# Nanobody substitutions against a bacterial monooxygenase

Target, a bacterial monooxygenase: MTTERVFMTDAVEYDAVGPIMRSGDIADAVIDAVAEDNPGRDVYVTDRGDYLHIHTLMDCRLTRASLERNLGRSYDLSMLEIEMPSFAGRMQTSDKEYRWYLKS

Starting nanobody binder, numbered sequentially along the chain: QLQLQESGPGLVKPSETLSLTCTVSGGSVSSSGYEWGWIRQPPGKGLEWIGDIDSSGIADYNPSLENRVTISVDTSKNQFSLKLSSVTAADTAVYYCARFALITELNGAMDVRGQGTLVTVSS

Here is the predicted structure of the unmutated complex.
Amino acid sequence: MTTERVFMTDAVEYDAVGPIMRSGDIADAVIDAVAEDNPGRDVYVTDRGDYLHIHTLMDCRLTRASLERNLGRSYDLSMLEIEMPSFAGRMQTSDKEYRWYLKS
Amino acid sequence: QLQLQESGPGLVKPSETLSLTCTVSGGSVSSSGYEWGWIRQPPGKGLEWIGDIDSSGIADYNPSLENRVTISVDTSKNQFSLKLSSVTAADTAVYYCARFALITELNGAMDVRGQGTLVTVSS
Repeated sequence: MTTERVFMTDAVEYDAVGPIMRSGDIADAVIDAVAEDNPGRDVYVTDRGDYLHIHTLMDCRLTRASLERNLGRSYDLSMLEIEMPSFAGRMQTSDKEYRWYLKS
Repeated sequence: QLQLQESGPGLVKPSETLSLTCTVSGGSVSSSGYEWGWIRQPPGKGLEWIGDIDSSGIADYNPSLENRVTISVDTSKNQFSLKLSSVTAADTAVYYCARFALITELNGAMDVRGQGTLVTVSS
């Protein structure tokens, strides 16, 4: 299931957290939204063809507001499940955001 | 080939215990390098990690739920389970069982997920 081609994770794997997304317009918007929601953190994107790994180190936030802004339309965060087959780290949500954080 | 299938009651009364079982086929719950756990999605909300258990029997739980949650493994049946006590309507969700890979490429990433089962908390 998981491809092993280009492995950006070689440099960041122990601390990288965030969504693993199907390629497409939702994932592209998520990249930009994560950049906005995690100021001062680099956003690492690994393209595996059908899937993108979109990660920051230790703590990754994705807000509904930033995602909708980058999509240019309203988007119910519950729909993200369809586009996100997996994630790295632990995942927690609130009313308006997803957060991924290091496994303890 | 590995498949995960949730089973358990779809309706639970408030204050009772939600109990689900995940049956693993095409692999073993005893395999090292993996954790076995649960995530859920309440209606209209995002996915929430509940907890997982490793091959050594050590469980790790979402701090918001840890006082009410127990995850356990039955190796003789190749199953793992979730018990969530004292449920309320806020625990209504689609519950998924999942395998998390501990291999170093992606730290703790979910690599297999079940189809999910809706559990409704209602009187």

All structures and outcomes here are computed predictions, and none has been checked by experiment.

## 1. Asparagine 107 to aspartate

Q: What happens when the binder's CDR3 loop takes the substitution asparagine 107 to aspartate?

A: The mutant underperforms the starting design in silico and is set aside. Asn107 rests against target Tyr14 and shares a backbone hydrogen bond with target Gly89. With aspartate, the binder cannot be placed reliably. The side chains are similar in size, so the added charge is the likely cause.

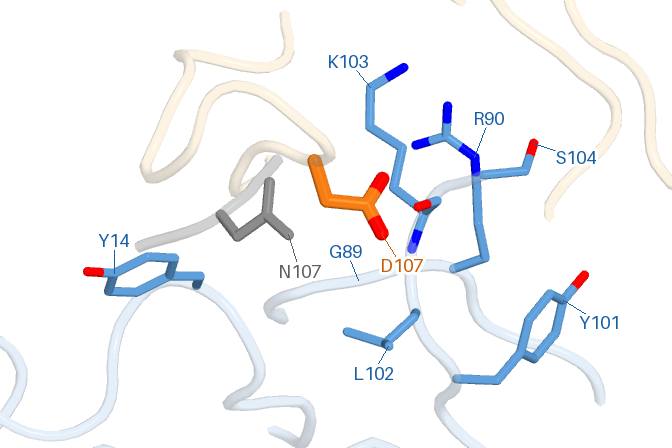
Asparagine 107 to aspartate, overlaid on the earlier pose, with the old side chain gray, the new one orange and target residues including Tyr14 and Gly89 blue. Throughout, dashed lines are the polar contacts of just the one model drawn; a bond that most other predictions lack is treated as absent in the text.

## 2. Leucine 102 to valine

Q: How does the binder respond to changing leucine 102 to valine in CDR3?

A: It performs about the same in silico, so the starting design stays. Binder Leu102 only grazes target Lys103, and valine finds no lasting contact. Elsewhere, binder Glu35 loses its salt bridge to target Arg90, at no evident net cost.

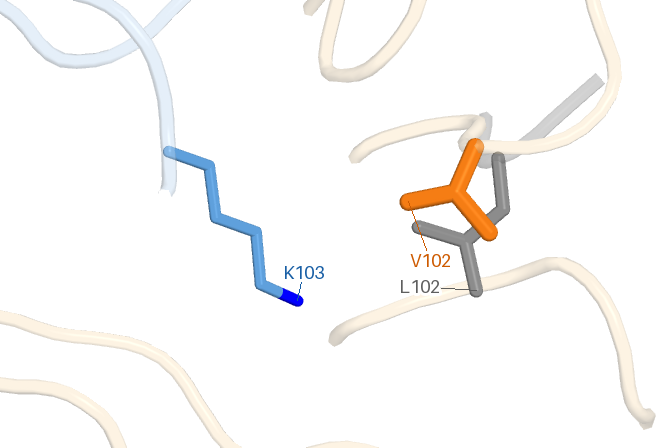
Binder leucine 102 to valine, shown with target Lys103.

## 3. Aspartate 60 to glutamine

Q: What follows from changing aspartate 60 to glutamine in the binder's CDR2?

A: In silico, this mutant underperforms the starting design. Asp60 forms a salt bridge with target Arg90 and a hydrogen bond with target Ser104. Neutral glutamine cannot preserve the charge pairing, which may be why the mutant's position on the target becomes uncertain.

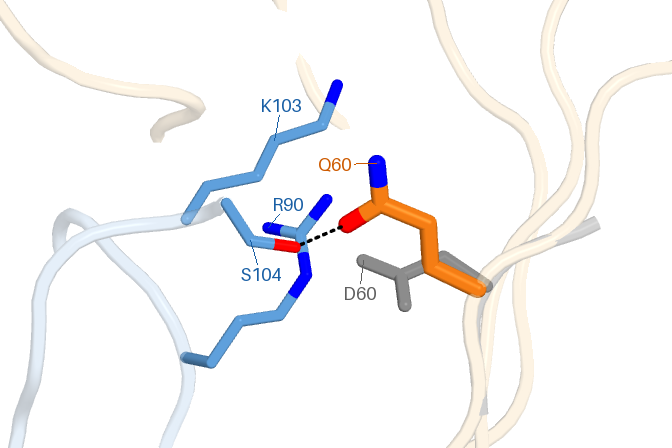
Aspartate 60 to glutamine, with target Arg90, Lys103 and Ser104.

## 4. Aspartate 52 to proline

Q: How does aspartate 52 to proline, also in the binder's CDR2, fare?

A: It underperforms in silico, leaving the start as the best design so far. Asp52 also pairs with target Arg90, and the mutant yields no dependable complex. Proline removes the charge and constrains the backbone, and either could be responsible.

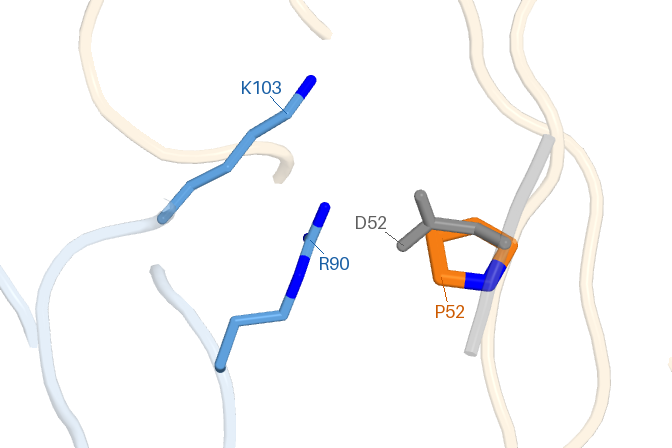
Aspartate 52 to proline, with target Arg90 and Lys103.

## 5. Asparagine 107 to leucine

Q: What does changing asparagine 107 to leucine do in the binder's CDR3?

A: The mutant outperforms the start in silico by a wide margin and becomes the best design so far. Position 107 trades its contacts with target Tyr14 and Gly89 for packing against target Ala88 and Leu102, a nonpolar patch that plausibly suits leucine.

The binder also shifts. Its Leu106 and Gly108 gain backbone hydrogen bonds with target Lys103 and Gly89, respectively, while its Arg99 approaches the similarly charged target Arg5. Binder Leu47 loses its packing with target Met91, binder Trp49 its backbone bond to that residue, and binder Glu105 its salt bridge to target Arg48. The gain may reflect this whole rearrangement.

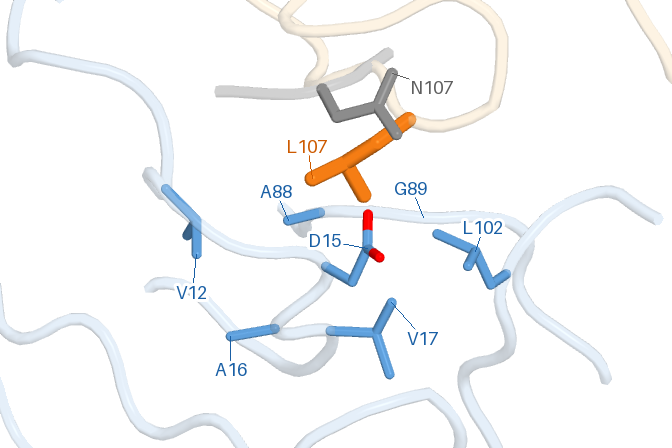
Asparagine 107 to leucine, with target residues including Ala88, Gly89 and Leu102.

## 6. Methionine 110 to asparagine

Q: With Leu107 now in the binder, what is the effect of methionine 110 to asparagine in CDR3?

A: This mutant greatly underperforms the best design so far in silico. Met110 lies against target Ser86 and Phe87, with a hydrogen bond from its backbone to Ser86. Asparagine leaves the docking uncertain, probably because a short polar amide cannot replace that packing.

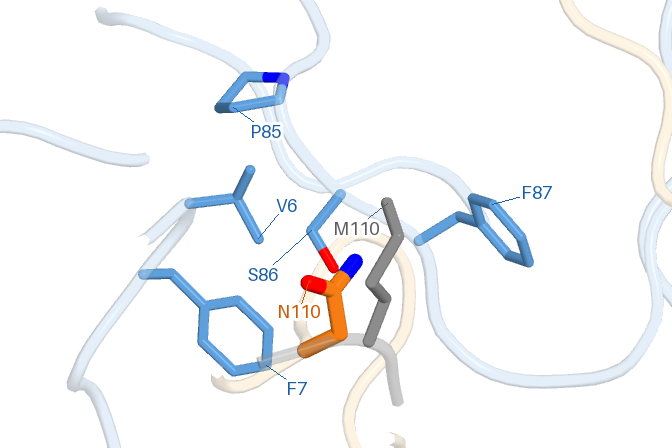
Methionine 110 to asparagine, overlaid on the earlier pose beside target Ser86 and Phe87.

## 7. Glutamate 35 to serine

Q: How does changing glutamate 35 to serine in CDR1 affect the binder?

A: It underperforms heavily in silico, and glutamate stays. Glu35 forms salt bridges with target Arg90 and Lys103. Serine has neither the charge nor the reach for these, which likely explains why no trustworthy arrangement emerges.

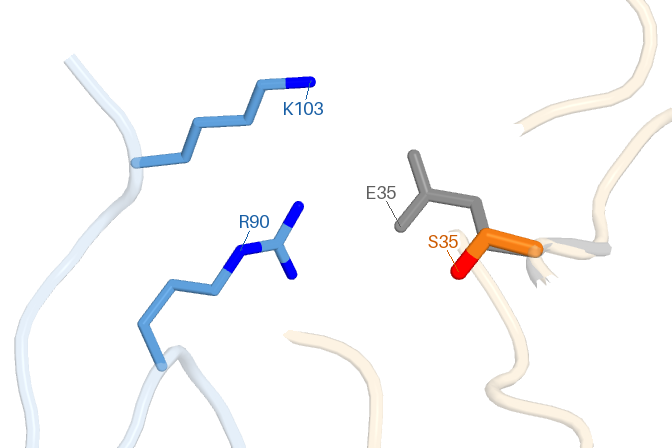
Glutamate 35 to serine, overlaid on the earlier pose beside target Arg90 and Lys103.

## 8. Methionine 110 to serine

Q: What comes of changing the binder's methionine 110 to serine?

A: By a large margin, the mutant underperforms the best design so far in silico. Methionine covers target Ser86 and Phe87, whereas the serine mutant has no well-defined placement. Together with asparagine, this suggests that the site needs nonpolar bulk.

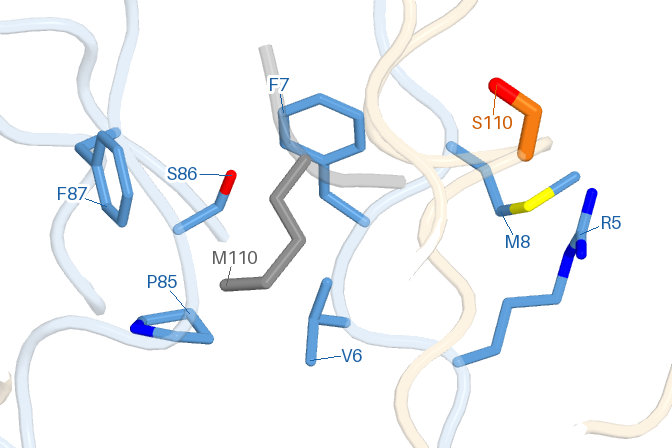
Methionine 110 to serine, overlaid on the earlier pose beside target Pro85, Ser86 and Phe87.

## 9. Methionine 110 to leucine

Q: What comes of changing the binder's methionine 110 to leucine?

A: The mutant outperforms the best design so far in silico, and Leu110 is carried forward with Leu107. Leucine keeps methionine's contacts with target Ser86 and Phe87 and adds a backbone hydrogen bond with Phe87. Being nonpolar but less flexible, it may seat the loop better along this target strand.

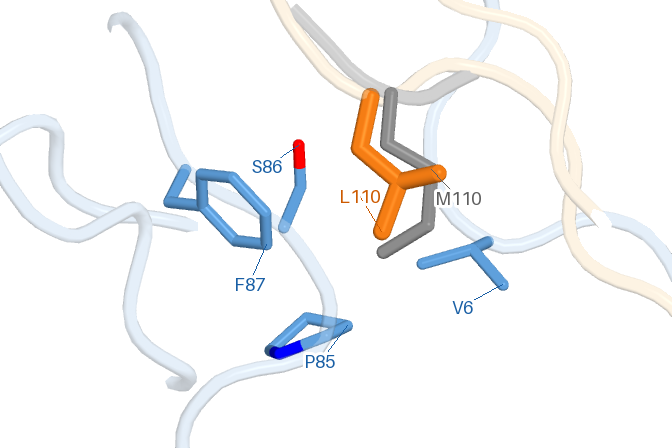
Methionine 110 to leucine, with target Val6, Pro85, Ser86 and Phe87.

## 10. Leucine 107 to isoleucine

Q: How does the binder fare with leucine 107 to isoleucine?

A: It underperforms the best design so far in silico. Leu107 now touches target Asp15, Ala88 and Leu102, and isoleucine keeps these while also reaching target Ala16 and Val17. The contacts alone do not explain the decline, though branching nearer the backbone may fit less comfortably.

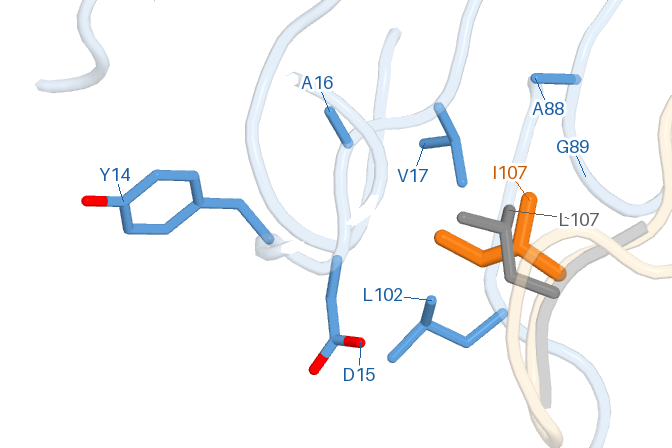
Leucine 107 to isoleucine, with target residues including Ala16, Val17, Ala88 and Leu102.

## 11. Aspartate 60 to tyrosine

Q: What is the result of aspartate 60 to tyrosine in the binder's CDR2?

A: The substitution underperforms in silico and is not kept. Asp60 both lies against target Arg90 and forms a salt bridge with it, while tyrosine retains only the packing. As with glutamine, the missing negative charge seems to matter.

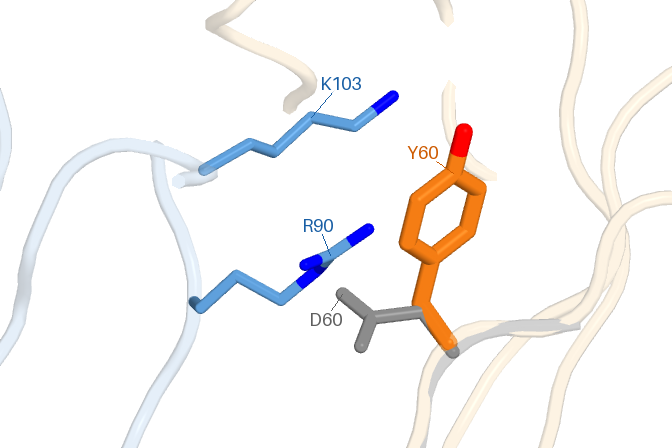
Aspartate 60 to tyrosine, with target Arg90 and Lys103.

## 12. Leucine 107 to serine

Q: Where does the binder stand after changing leucine 107 to serine?

A: In silico, it sharply underperforms the best design so far. Serine exchanges packing against target Asp15, Ala88 and Leu102 for a hydrogen bond to the backbone of target Ala16, and binder Leu110 loses its packing with target Ser86. Binder Gln3 and Leu4 gain contacts with target Thr3, and binder Thr104 a hydrogen bond to target Asp15, but these apparently cannot compensate.

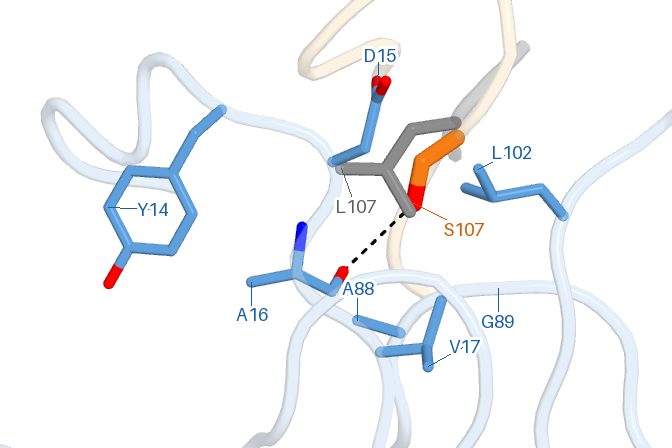
Leucine 107 to serine, with target residues including Asp15, Ala16, Ala88 and Leu102.

## 13. Isoleucine 103 to threonine

Q: What does isoleucine 103 to threonine do in the binder's CDR3?

A: The mutant underperforms severely in silico, so isoleucine remains. Ile103 only brushes target Val12, yet with threonine the binder has no reliable placement. So faint a contact does not account for the result; the side chain may instead support the loop's shape.

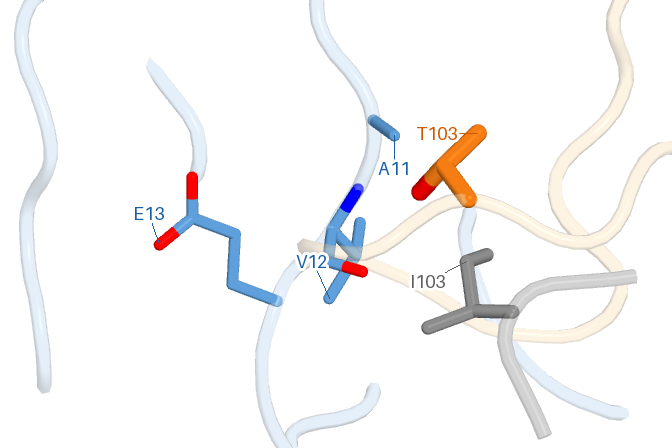
Isoleucine 103 to threonine, overlaid on the earlier pose beside target Ala11, Val12 and Glu13.

## 14. Glycine 108 to methionine

Q: How does glycine 108 to methionine in the binder's CDR3 compare?

A: It runs about level with the best design so far in silico and is not adopted. The backbone hydrogen bond with target Gly89 persists, methionine leans on target Arg90, and binder Val112 meets target Thr3. There seems to be room for a side chain, though these added contacts bring no clear benefit.

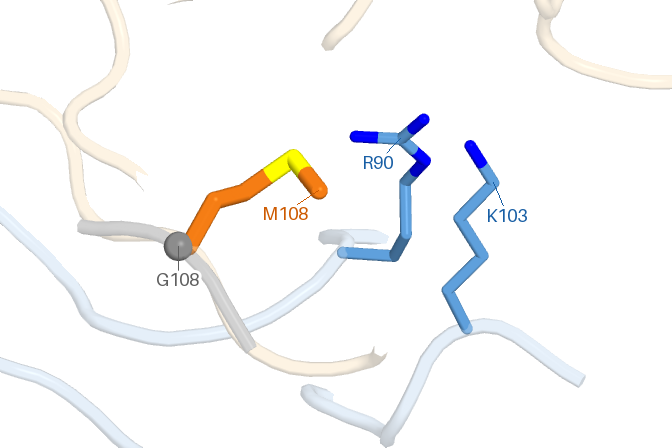
Glycine 108 to methionine, with target Arg90 and Lys103.

## 15. Leucine 106 to glutamate

Q: What follows from leucine 106 to glutamate in the binder's CDR3?

A: Against the best design so far, the mutant underperforms in silico. The backbone hydrogen bond with target Lys103 survives, but leucine's packing against that residue is gone, and glutamate sits near the negative target Asp15. Lost packing and repulsion probably outweigh a new hydrogen bond from the backbone of binder Leu4 to target Thr3.

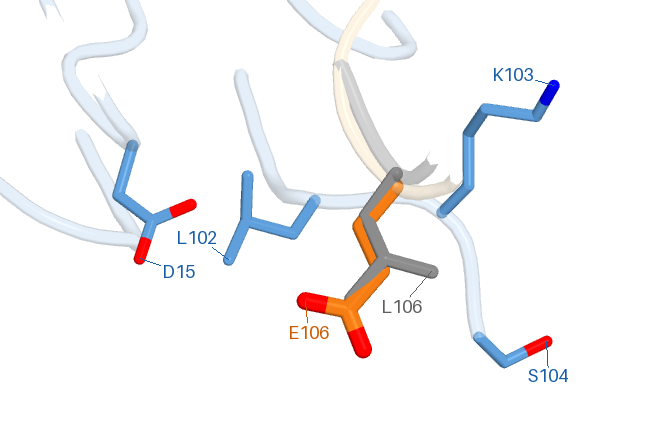
Leucine 106 to glutamate, with target Asp15, Leu102, Lys103 and Ser104.

## 16. Leucine 102 to aspartate

Q: What happens on changing the binder's leucine 102 to aspartate?

A: The mutant greatly underperforms in silico and is dropped. Leucine's marginal contact with target Lys103 does little to explain why aspartate leaves the complex unresolved. Since valine is tolerated in the starting design, the loop may need a nonpolar residue here for its own structure.

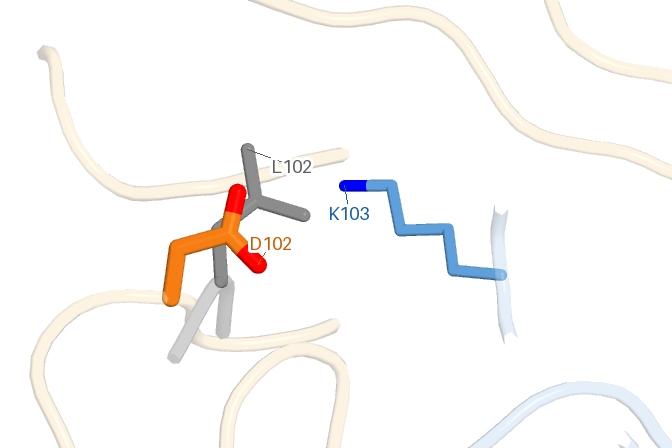
Binder leucine 102 to aspartate, shown with target Lys103.

## 17. Leucine 107 to methionine

Q: How does the binder respond to leucine 107 to methionine?

A: It underperforms the best design so far in silico by a wide margin. Methionine still meets target Ala88 and Leu102 but no longer touches target Asp15, a small difference for so large an effect. Read alongside isoleucine, this suggests that leucine's particular shape matters beyond its nonpolar character.

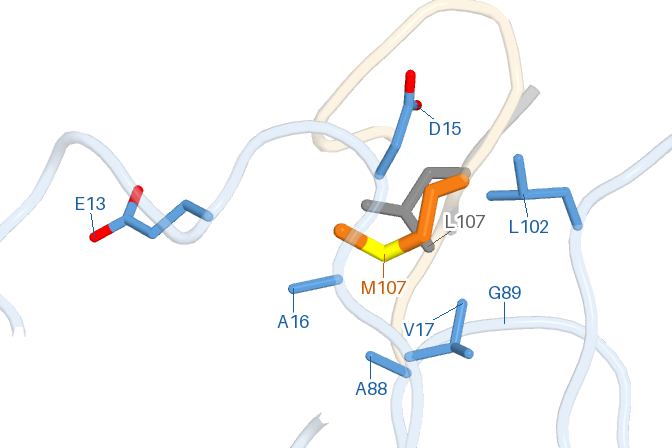
Leucine 107 to methionine, with target residues including Asp15, Ala88 and Leu102.

## 18. Phenylalanine 100 to isoleucine

Q: What is the effect of phenylalanine 100 to isoleucine in the binder's CDR3?

A: In silico the mutant underperforms heavily, and phenylalanine stays. Phe100 rests against target Phe87, whereas isoleucine keeps no consistent contact with the target. The broad aromatic ring is probably needed to span the gap.

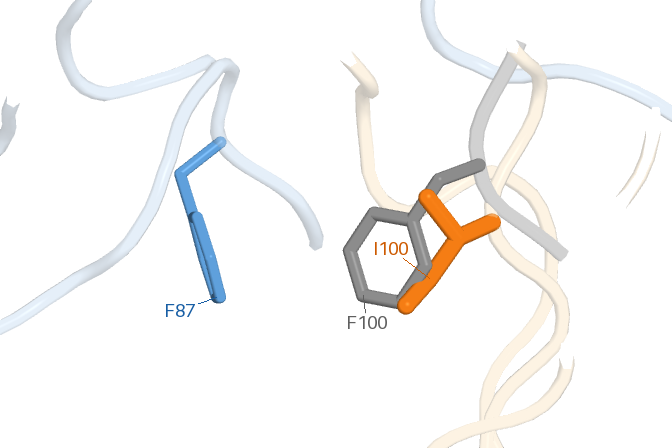
Phenylalanine 100 to isoleucine, shown with target Phe87.

## 19. Glycine 108 to valine

Q: How does the binder fare with glycine 108 to valine?

A: It outperforms the best design so far in silico, and Val108 is kept. Both residues make the same backbone hydrogen bond with target Gly89, so the contacts do not explain the gain. Valine branches close to the backbone and may steady the loop in a way that glycine and methionine do not.

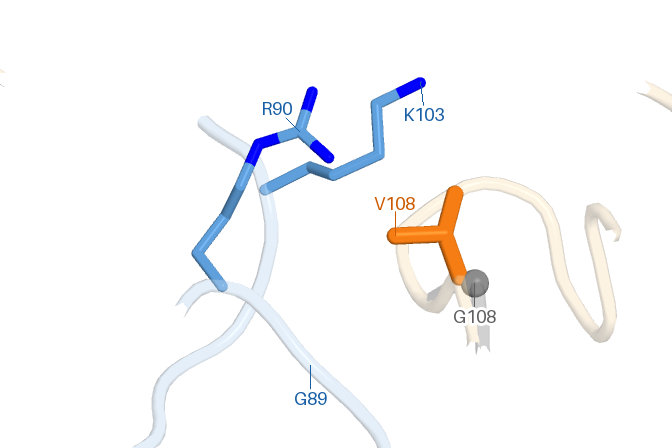
Glycine 108 to valine, with target Gly89, Arg90 and Lys103.

## What this target wants from a binder

The best design overall combines asparagine 107 to leucine, glycine 108 to valine and methionine 110 to leucine. It far outperforms the start in silico, and its interface is predicted with confidence.

Final sequence: QLQLQESGPGLVKPSETLSLTCTVSGGSVSSSGYEWGWIRQPPGKGLEWIGDIDSSGIADYNPSLENRVTISVDTSKNQFSLKLSSVTAADTAVYYCARFALITELLVALDVRGQGTLVTVSS

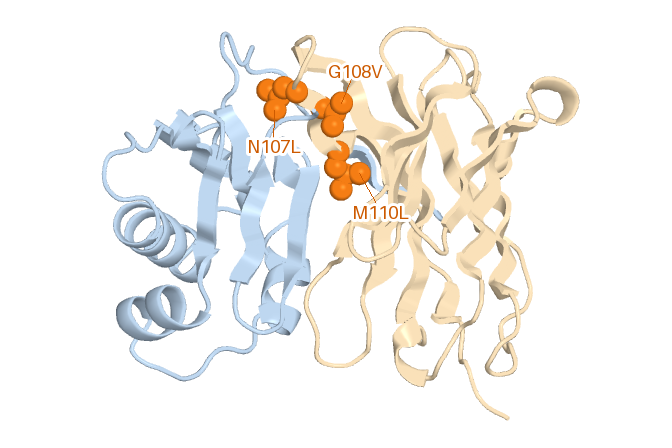
The whole final complex, with the target pale blue, the binder pale orange and the side chains that differ from the start as orange spheres.

The predictions favor a CDR3 that pairs its backbone with target Phe87, Gly89 and Lys103 while presenting nonpolar side chains of the right shape. That means leucine at binder position 107 against target Ala88 and Leu102, leucine at 110 against target Ser86 and Phe87, and phenylalanine at 100 against target Phe87, along with leucine at 106 and valine at 108.

They also favor acidic residues at binder positions 35, 52 and 60 around target Arg90, with Glu35 reaching target Lys103 as well. The modelled framework adds contacts that no substitution tests: binder Leu47 and Trp49 lie against target Met91, binder Lys45 pairs with target Asp95, and binder Arg113 with target Glu4 and Glu81.

In the binder, the predictions argue against removing those acidic groups, placing small polar residues at 107 or 110, or adding negative charge at 102, 106 or 107. Even nonpolar replacements for Phe100 and Leu107 are disfavored among those tried, and positions 102 and 103 are best left nonpolar although they hardly meet the target.